Client: My target is the ABM domain-containing protein from Ciceribacter: MEKAYELVVYDVADRESAIAARESIKAILSTFPGYLGWRTLAAADGSAKLADMVTWRSLDDAKSAAKKVESDPAFAPFMAHVAGINLMGHFSEV

My starting binder is a nanobody, numbered sequentially along its chain: DVQLQASGGGSVQAGGSLRLSCVASQNLDINYFVGWYRQVPGSQRERVALIFGGFTDYAGSVEGRFTISRDNAKNSIYLQMNNLKPEDSAVYYCRAFGINDYWGQGTQVTVSS

Computed backbone of the complex, before any changes:
Amino acid sequence: MEKAYELVVYDVADRESAIAARESIKAILSTFPGYLGWRTLAAADGSAKLADMVTWRSLDDAKSAAKKVESDPAFAPFMAHVAGINLMGHFSEV
Amino acid sequence: DVQLQASGGGSVQAGGSLRLSCVASQNLDINYFVGWYRQVPGSQRERVALIFGGFTDYAGSVEGRFTISRDNAKNSIYLQMNNLKPEDSAVYYCRAFGINDYWGQGTQVTVSS
């Protein structure tokens, strides 16, 4: 299977609160089938923009995880911080 | 391109109810965040309600009084506003955002004492 890299760049209402909320869901996401890792980033200029790169064993695992996230109430506090999406997609290593 | 059409604003006495509607010109993917925002003159827009997948979130000032809902079959988003207060008076905007960011035109809500 070819690994999938899920990349999301997004704006948040409050930088520090959103970073803390993101940390609170890491343990949950790591239990999802196919999860390989999560690189958590924040805009270097200090703005209220975050980025995530989540690595999955396969694209199917990434898509299945996305559906679970949309329905799992444990992610609600984190989702409430999202104020806009700048980029969202799945990538393969070349 | 998607267009959002907001309606349902009007004048009502305090304690009354209104239901705002927002119709999208095309099917919005369930992966879009959908929200209602309000703005009084001289202030920035405030998000009062958000819906994404199975989650909803509300501003503290409206929690328990406002309910956001989504009907994917009708490409429609609603805000049920109960027990309205004069401080709820504002122009209300619907928004849908994901990879693209769409705003509806405003609809005025006026709550009198």

Consultant: Every structure and binding outcome we discuss is computed rather than measured.

Client: Is the variant with N31F and F97L a weaker or stronger partner for the target?

Consultant: Far weaker, it appears from the predictions. In the starting binder, Asn31 in CDR1 only grazes the target's Glu70, while Phe97 in CDR3 lies against Val82, Ala83 and Gly84, where a target loop runs into a strand. The variant has no reliable pose, and either change could be responsible. The starting design remains the incumbent, the best so far.

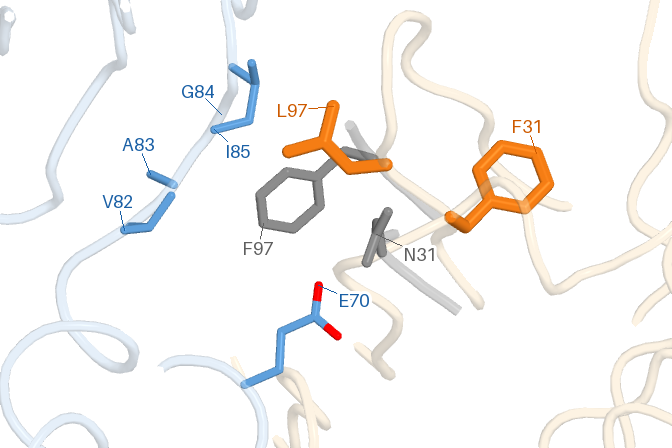
N31F and F97L overlaid on the earlier pose near target Glu70 and Val82 to Ile85, with old side chains gray, new ones orange and target residues blue. The close-ups each come from a single predicted structure, whose polar contacts are dashed; only those that persist from model to model count as bonds in the text.

Client: Is the F97M variant likely to gain or lose affinity?

Consultant: Likely to lose a great deal. The Phe97 ring covers the target's Val82 to Gly84, but methionine yields no dependable complex. Alanine and glycine leave the strand's backbone accessible, and a flat ring probably rests there better than a flexible chain does.

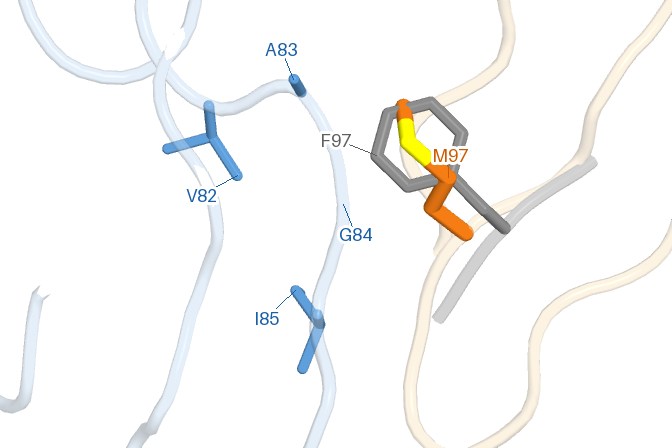
F97M beside target Val82, Ala83, Gly84 and Ile85.

Client: Suppose F97L were introduced alone. What would happen to binding?

Consultant: It would probably weaken sharply, again with no convincing pose. This change is enough to explain the earlier paired result, leaving N31F unjudged. Leucine and methionine are both hydrophobic, so I infer that this patch needs the ring's shape as well.

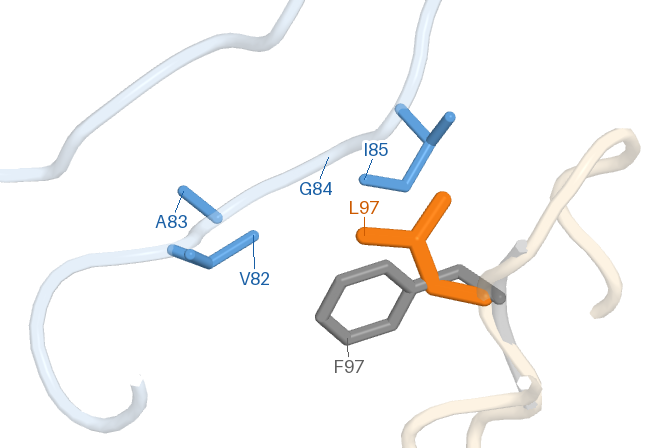
F97L overlaid on the earlier pose, by target Val82 to Ile85.

Client: Good or bad for binding: F33V?

Consultant: Very bad, by prediction. Phe33 in CDR1 presses against the target's Met79, in a helix, and Val82, in the loop beyond it. With valine, the binder cannot be placed reliably. The shorter side chain presumably fails to reach these nonpolar partners.

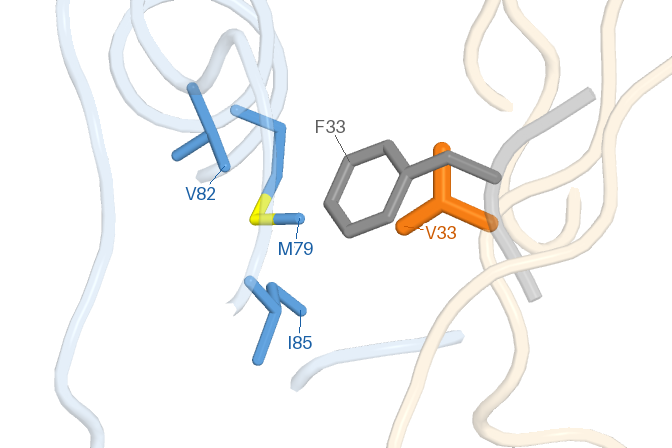
F33V near target Met79, Val82 and Ile85.

Client: Can I order L50I with F55T without worrying about losing binding?

Consultant: No, binding likely drops steeply. Both sit in CDR2, where Leu50 brushes the target's Met79 and Ala80, and Phe55 rests on Glu70, Ala76 and Met79. The variant finds no trustworthy pose. Small, polar threonine may cover this helical surface poorly, though neither change is isolated.

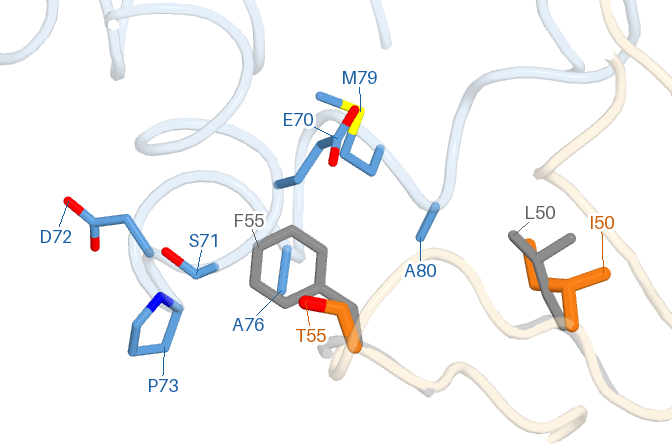
L50I and F55T overlaid on the earlier pose, near target Glu70, Ala76, Met79 and Ala80.

Client: Tell me plainly whether G53A with D57H helps or harms binding.

Consultant: Harms it badly, the predictions say. In the incumbent's CDR2, Gly53 skims the target's Glu70 and Asp57 sits against Ala80. Both replacements add bulk, and no credible complex results. Crowding is plausible, but this pair cannot tell us where.

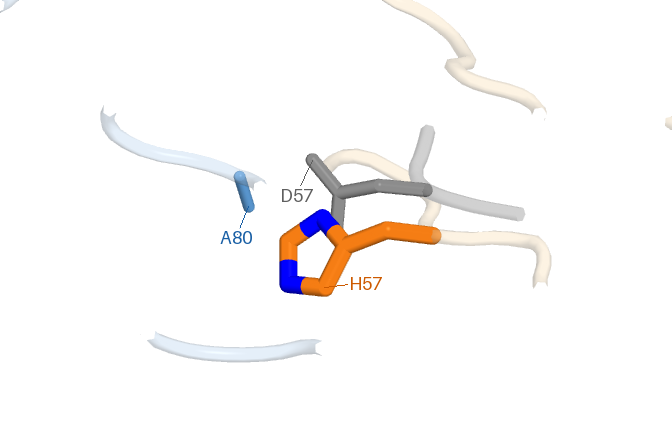
D57H beside target Ala80.

Client: Is the variant with F55W and F97D a weaker or stronger partner?

Consultant: Much weaker, it appears, with no dependable predicted pose. Tryptophan enlarges the ring that meets the target's Glu70, Ala76 and Met79, while aspartate puts a charge where Phe97 covered nonpolar Val82 and Ala83. Since milder replacements of Phe97 already fare badly, I suspect the aspartate, and the tryptophan's effect stays unknown.

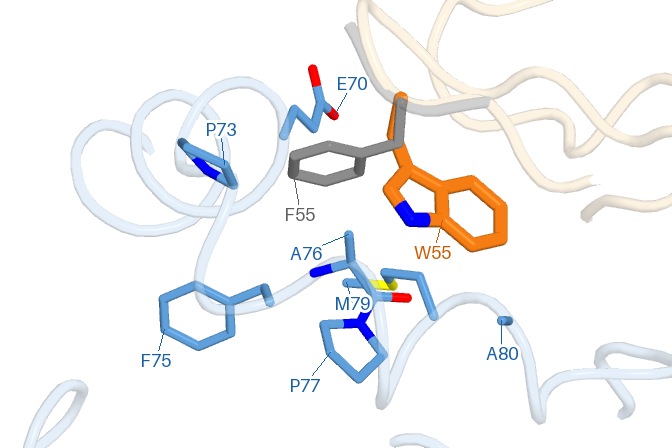
F55W overlaid on the earlier pose, near target Glu70, Phe75, Ala76 and Met79.

Client: Would G54S with G98S be likely to gain or lose affinity?

Consultant: Likely to gain. Gly54 in CDR2 makes a backbone-to-backbone hydrogen bond with the target's Glu70. Serine keeps it and adds a hydrogen bond to the backbone of Ser71, a job that suits a small hydroxyl-bearing residue. In CDR3, Gly98 only grazes the target's Ile85, and Ser98 lightly meets Met88 too. The new bond is a tempting explanation, but the changes come together, and both enter the new incumbent.

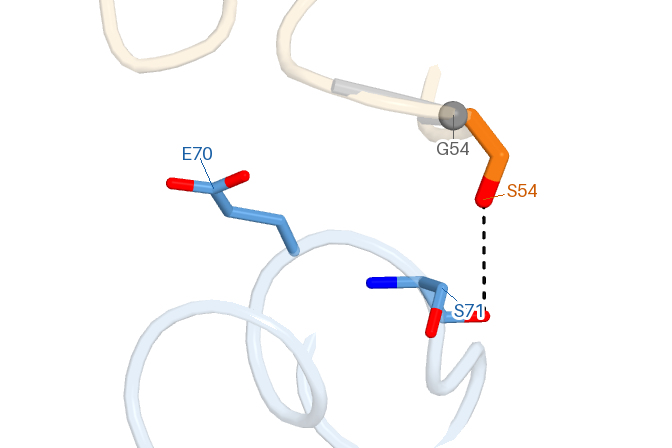
G54S beside target Glu70 and Ser71.

Client: Suppose S54D and R95E were introduced. What would happen?

Consultant: Binding would probably weaken severely. The incumbent's Ser54 bonds to the backbone of target Glu70 and Ser71, and Arg95 in CDR3 bonds to that of Ala83. The variant has no reliable pose. Aspartate might be repelled by Glu70, and glutamate cannot donate a hydrogen bond as arginine does, so either could be at fault.

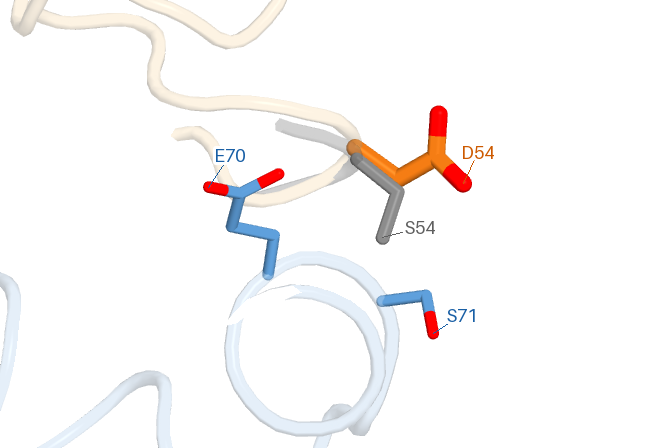
S54D overlaid on the earlier pose, by target Glu70 and Ser71.

Client: Good or bad for binding: F55L?

Consultant: Good, by prediction. In the incumbent, Phe55 rests on the target's Ala76 and Met79. Leucine keeps Ala76, gives up Met79, and settles against Glu70, Ser71, Asp72 and Phe75. Meanwhile the binder's Leu50 closes onto Met79. A compact, branched hydrophobe seems to fit between these helical turns better than a ring. This variant becomes the incumbent.

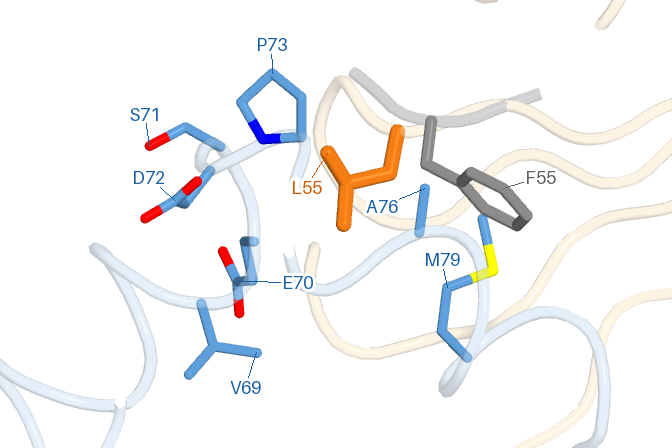
F55L among target Glu70, Ser71, Asp72, Ala76 and Met79.

Client: Can I order L50Y with F52Y without risking binding?

Consultant: No, binding likely falls a long way. The binder's Leu50 and Phe52 both lean on target Met79, with Phe52 also meeting Glu70. With two tyrosines, no convincing complex emerges. Extra bulk at 50 or a hydroxyl buried without a partner at 52 could explain it.

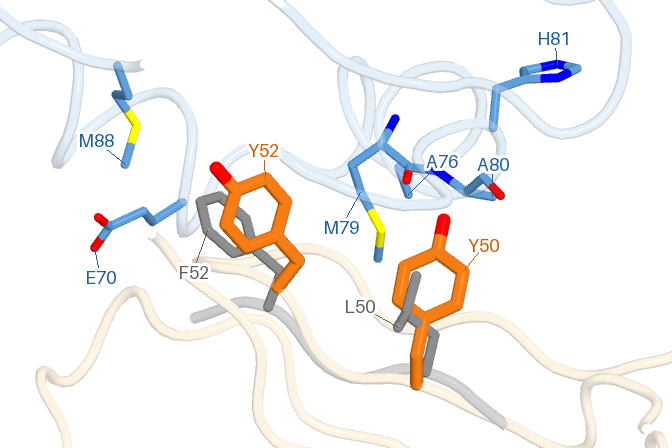
L50Y and F52Y overlaid on the earlier pose, near target Glu70, Met79 and Ala80.

Client: Tell me plainly whether L50I with T56W helps or harms.

Consultant: Neither, really, as modelled. Isoleucine meets the target's Met79 just as leucine does, and tryptophan at 56 in CDR2, like threonine, only skims Ala76 and Met79. The binder's Ser54 loses a hydrogen bond to the Glu70 backbone but gains packing on Ser71. Isoleucine's apparent tolerance points to F55T as the earlier problem, although the background differs. The incumbent stays.

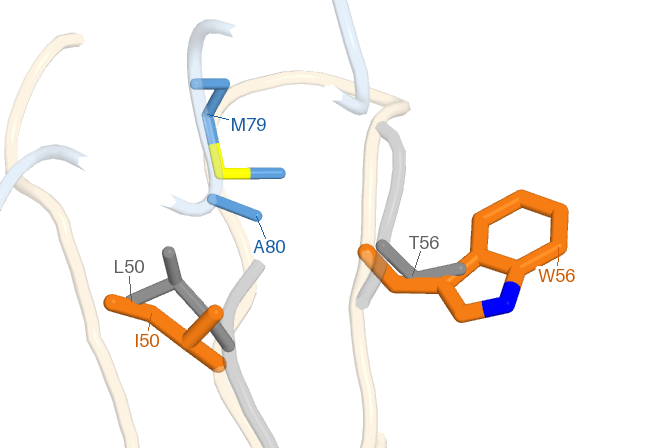
L50I and T56W near target Met79 and Ala80.

Client: Is the variant with D57A and I99V a weaker or stronger partner?

Consultant: Stronger, it appears from the predictions. Alanine keeps Asp57's contact with the target's Ala80 while removing a charge beside that methyl group. In CDR3, the incumbent's Ile99 lies on target Met88, whereas valine meets both Leu87 and Met88 along the strand. Either a cheaper burial or a neater fit could help, so the credit is shared. Both changes join the incumbent.

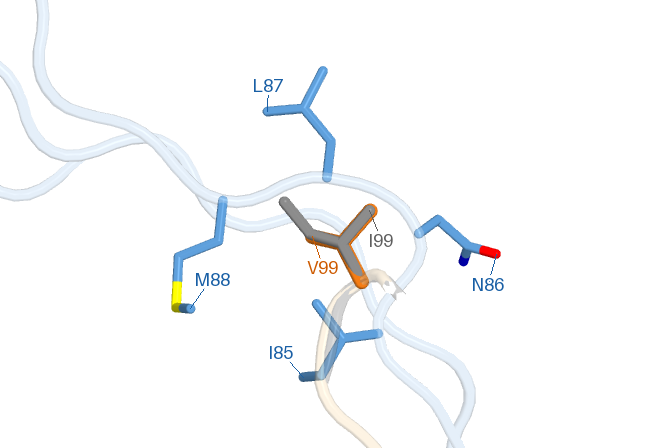
I99V beside target Ile85, Asn86, Leu87 and Met88.

Client: Is R95A likely to gain or lose affinity?

Consultant: Likely to lose. Arg95 hydrogen-bonds to the backbone of target Ala83, whereas alanine makes no lasting contact, and the binder shifts. Its Ile30 picks up the target's Lys63, Lys67 and Glu70, but Phe33 leaves Val82, Leu50 leaves Met79, and framework Arg47 loses its bond to the Ala80 backbone. I infer that Arg95 helps hold the whole binder in register.

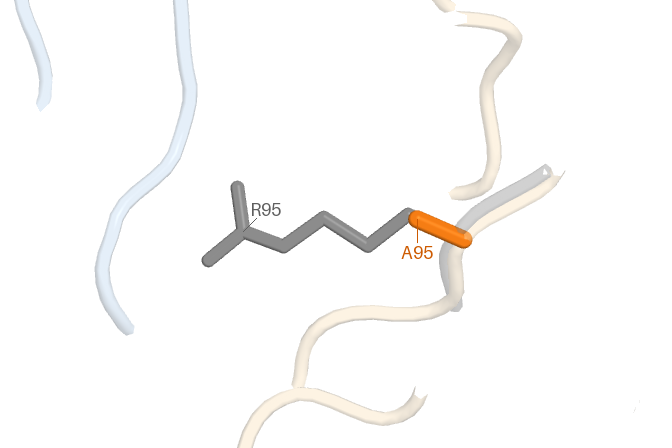
R95A with the old binder overlaid on the new pose, and no target residue near enough to draw.

Client: Suppose I introduced I30Y and L55Y. What would happen to binding?

Consultant: It would probably weaken greatly. In CDR1, Tyr30 packs against target Glu70, which isoleucine only brushes. Tyr55 bonds to the Ala76 backbone and lies on Ala76, Met79 and Ala80, abandoning leucine's contacts with Glu70, Ser71, Asp72 and Phe75. The binder's Leu50 and Ala57 also lose Met79 and Ala80, respectively. Tyr55 may be displacing its neighbors, though Tyr30 could contribute.

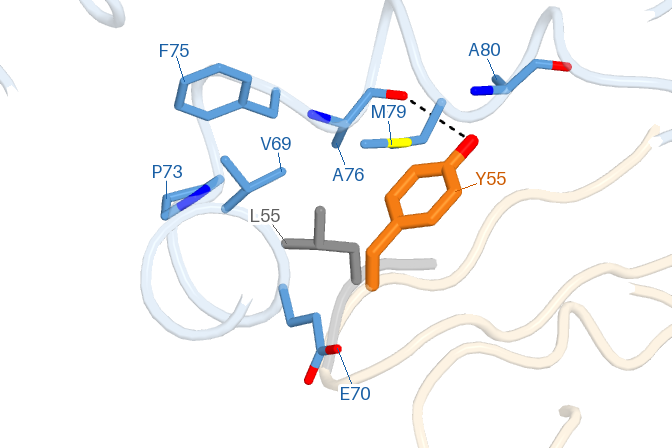
L55Y near target Glu70, Phe75, Ala76, Met79 and Ala80.

Client: Good or bad for binding: S98V?

Consultant: Very bad, by prediction. Serine and valine both make only glancing contact with the target's Ile85 and Met88, so the contacts don't explain the drop. Valine's branching might disturb CDR3 right next to Phe97, but that is conjecture.

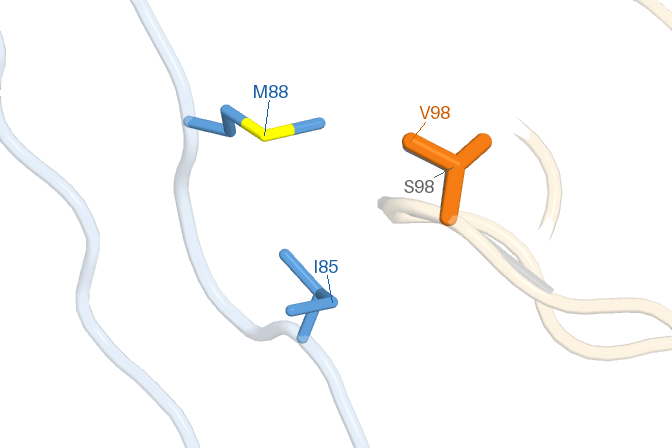
S98V near target Ile85 and Met88.

Client: Can I order G53A alone without worrying about losing binding?

Consultant: No, binding likely drops heavily. Alanine presses on target Glu70, which glycine merely skims, and the binder's Leu55 loses Ala76. CDR2 may need glycine's backbone freedom or its lack of bulk here. This change could also account for the earlier loss with D57H.

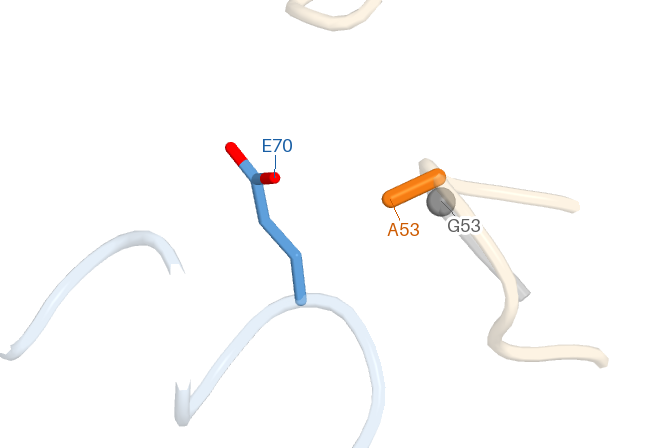
G53A beside target Glu70.

Client: Tell me plainly whether L50W with A57W helps or harms.

Consultant: Harms it greatly, according to the predictions. Trp50 keeps leucine's contact with target Met79 and adds Ala80, which Trp57 also meets, as alanine did. No partner is lost at either position, so the contacts offer no clear cause. Two large rings may crowd the same helical turn.

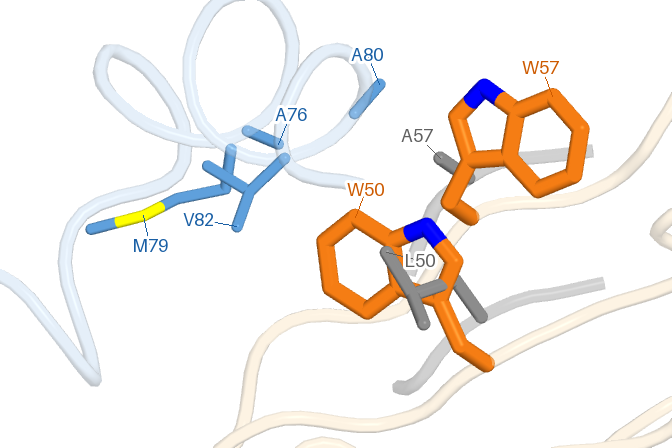
L50W and A57W near target Ala76, Met79, Ala80 and Val82.

Client: Which design comes out best overall?

Consultant: The one carrying G54S, F55L, D57A, G98S and I99V. It is predicted to bind far better than the start, with a confidently modelled interface.

Its sequence is: DVQLQASGGGSVQAGGSLRLSCVASQNLDINYFVGWYRQVPGSQRERVALIFGSLTAYAGSVEGRFTISRDNAKNSIYLQMNNLKPEDSAVYYCRAFSVNDYWGQGTQVTVSS

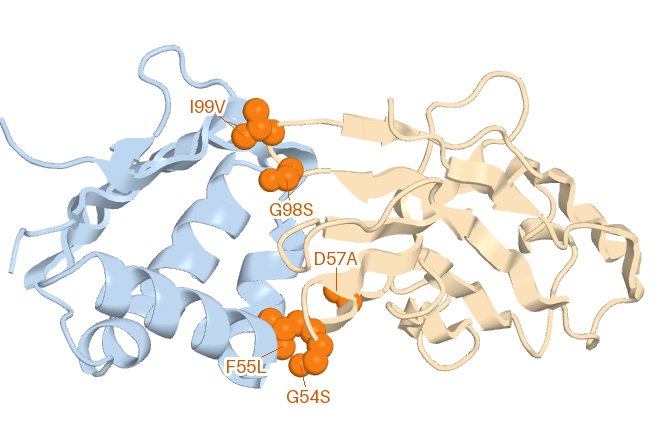
The whole final complex, with the target pale blue, the binder pale orange and side chains that differ from the start as orange spheres.

Client: So what does this target want from a binder?

Consultant: The predictions favor close nonpolar packing across its helical surface and the adjoining strand, secured by hydrogen bonds to its backbone. The binder's Phe97 covers target Val82 to Ile85, and Phe33 covers Met79, Val82 and Ile85. Both seem to need their rings. Phe52 and a medium aliphatic residue at 50 complete the packing around Met79, while leucine suits position 55, against Glu70 to Asp72, Phe75 and Ala76.

For hydrogen bonds, the best model uses the binder's Arg95 to target Ala83, Ser54 to Glu70, and Arg47 to Ala80 and Val82, though Arg47 is never varied. Small residues suit the remaining positions: glycine at 53, alanine at 57 against target Ala80, serine at 98, and valine at 99 against Leu87 and Met88. The gains involving 54, 57, 98 and 99 come only from paired changes.

The predictions argue against replacing Phe97, shrinking Phe33 or Arg95, enlarging Gly53, or putting valine at 98. Variants with new acidic residues, or large rings at 50, 55 or 57, also fare badly, though always alongside another change. Fit seems to matter more here than added contact.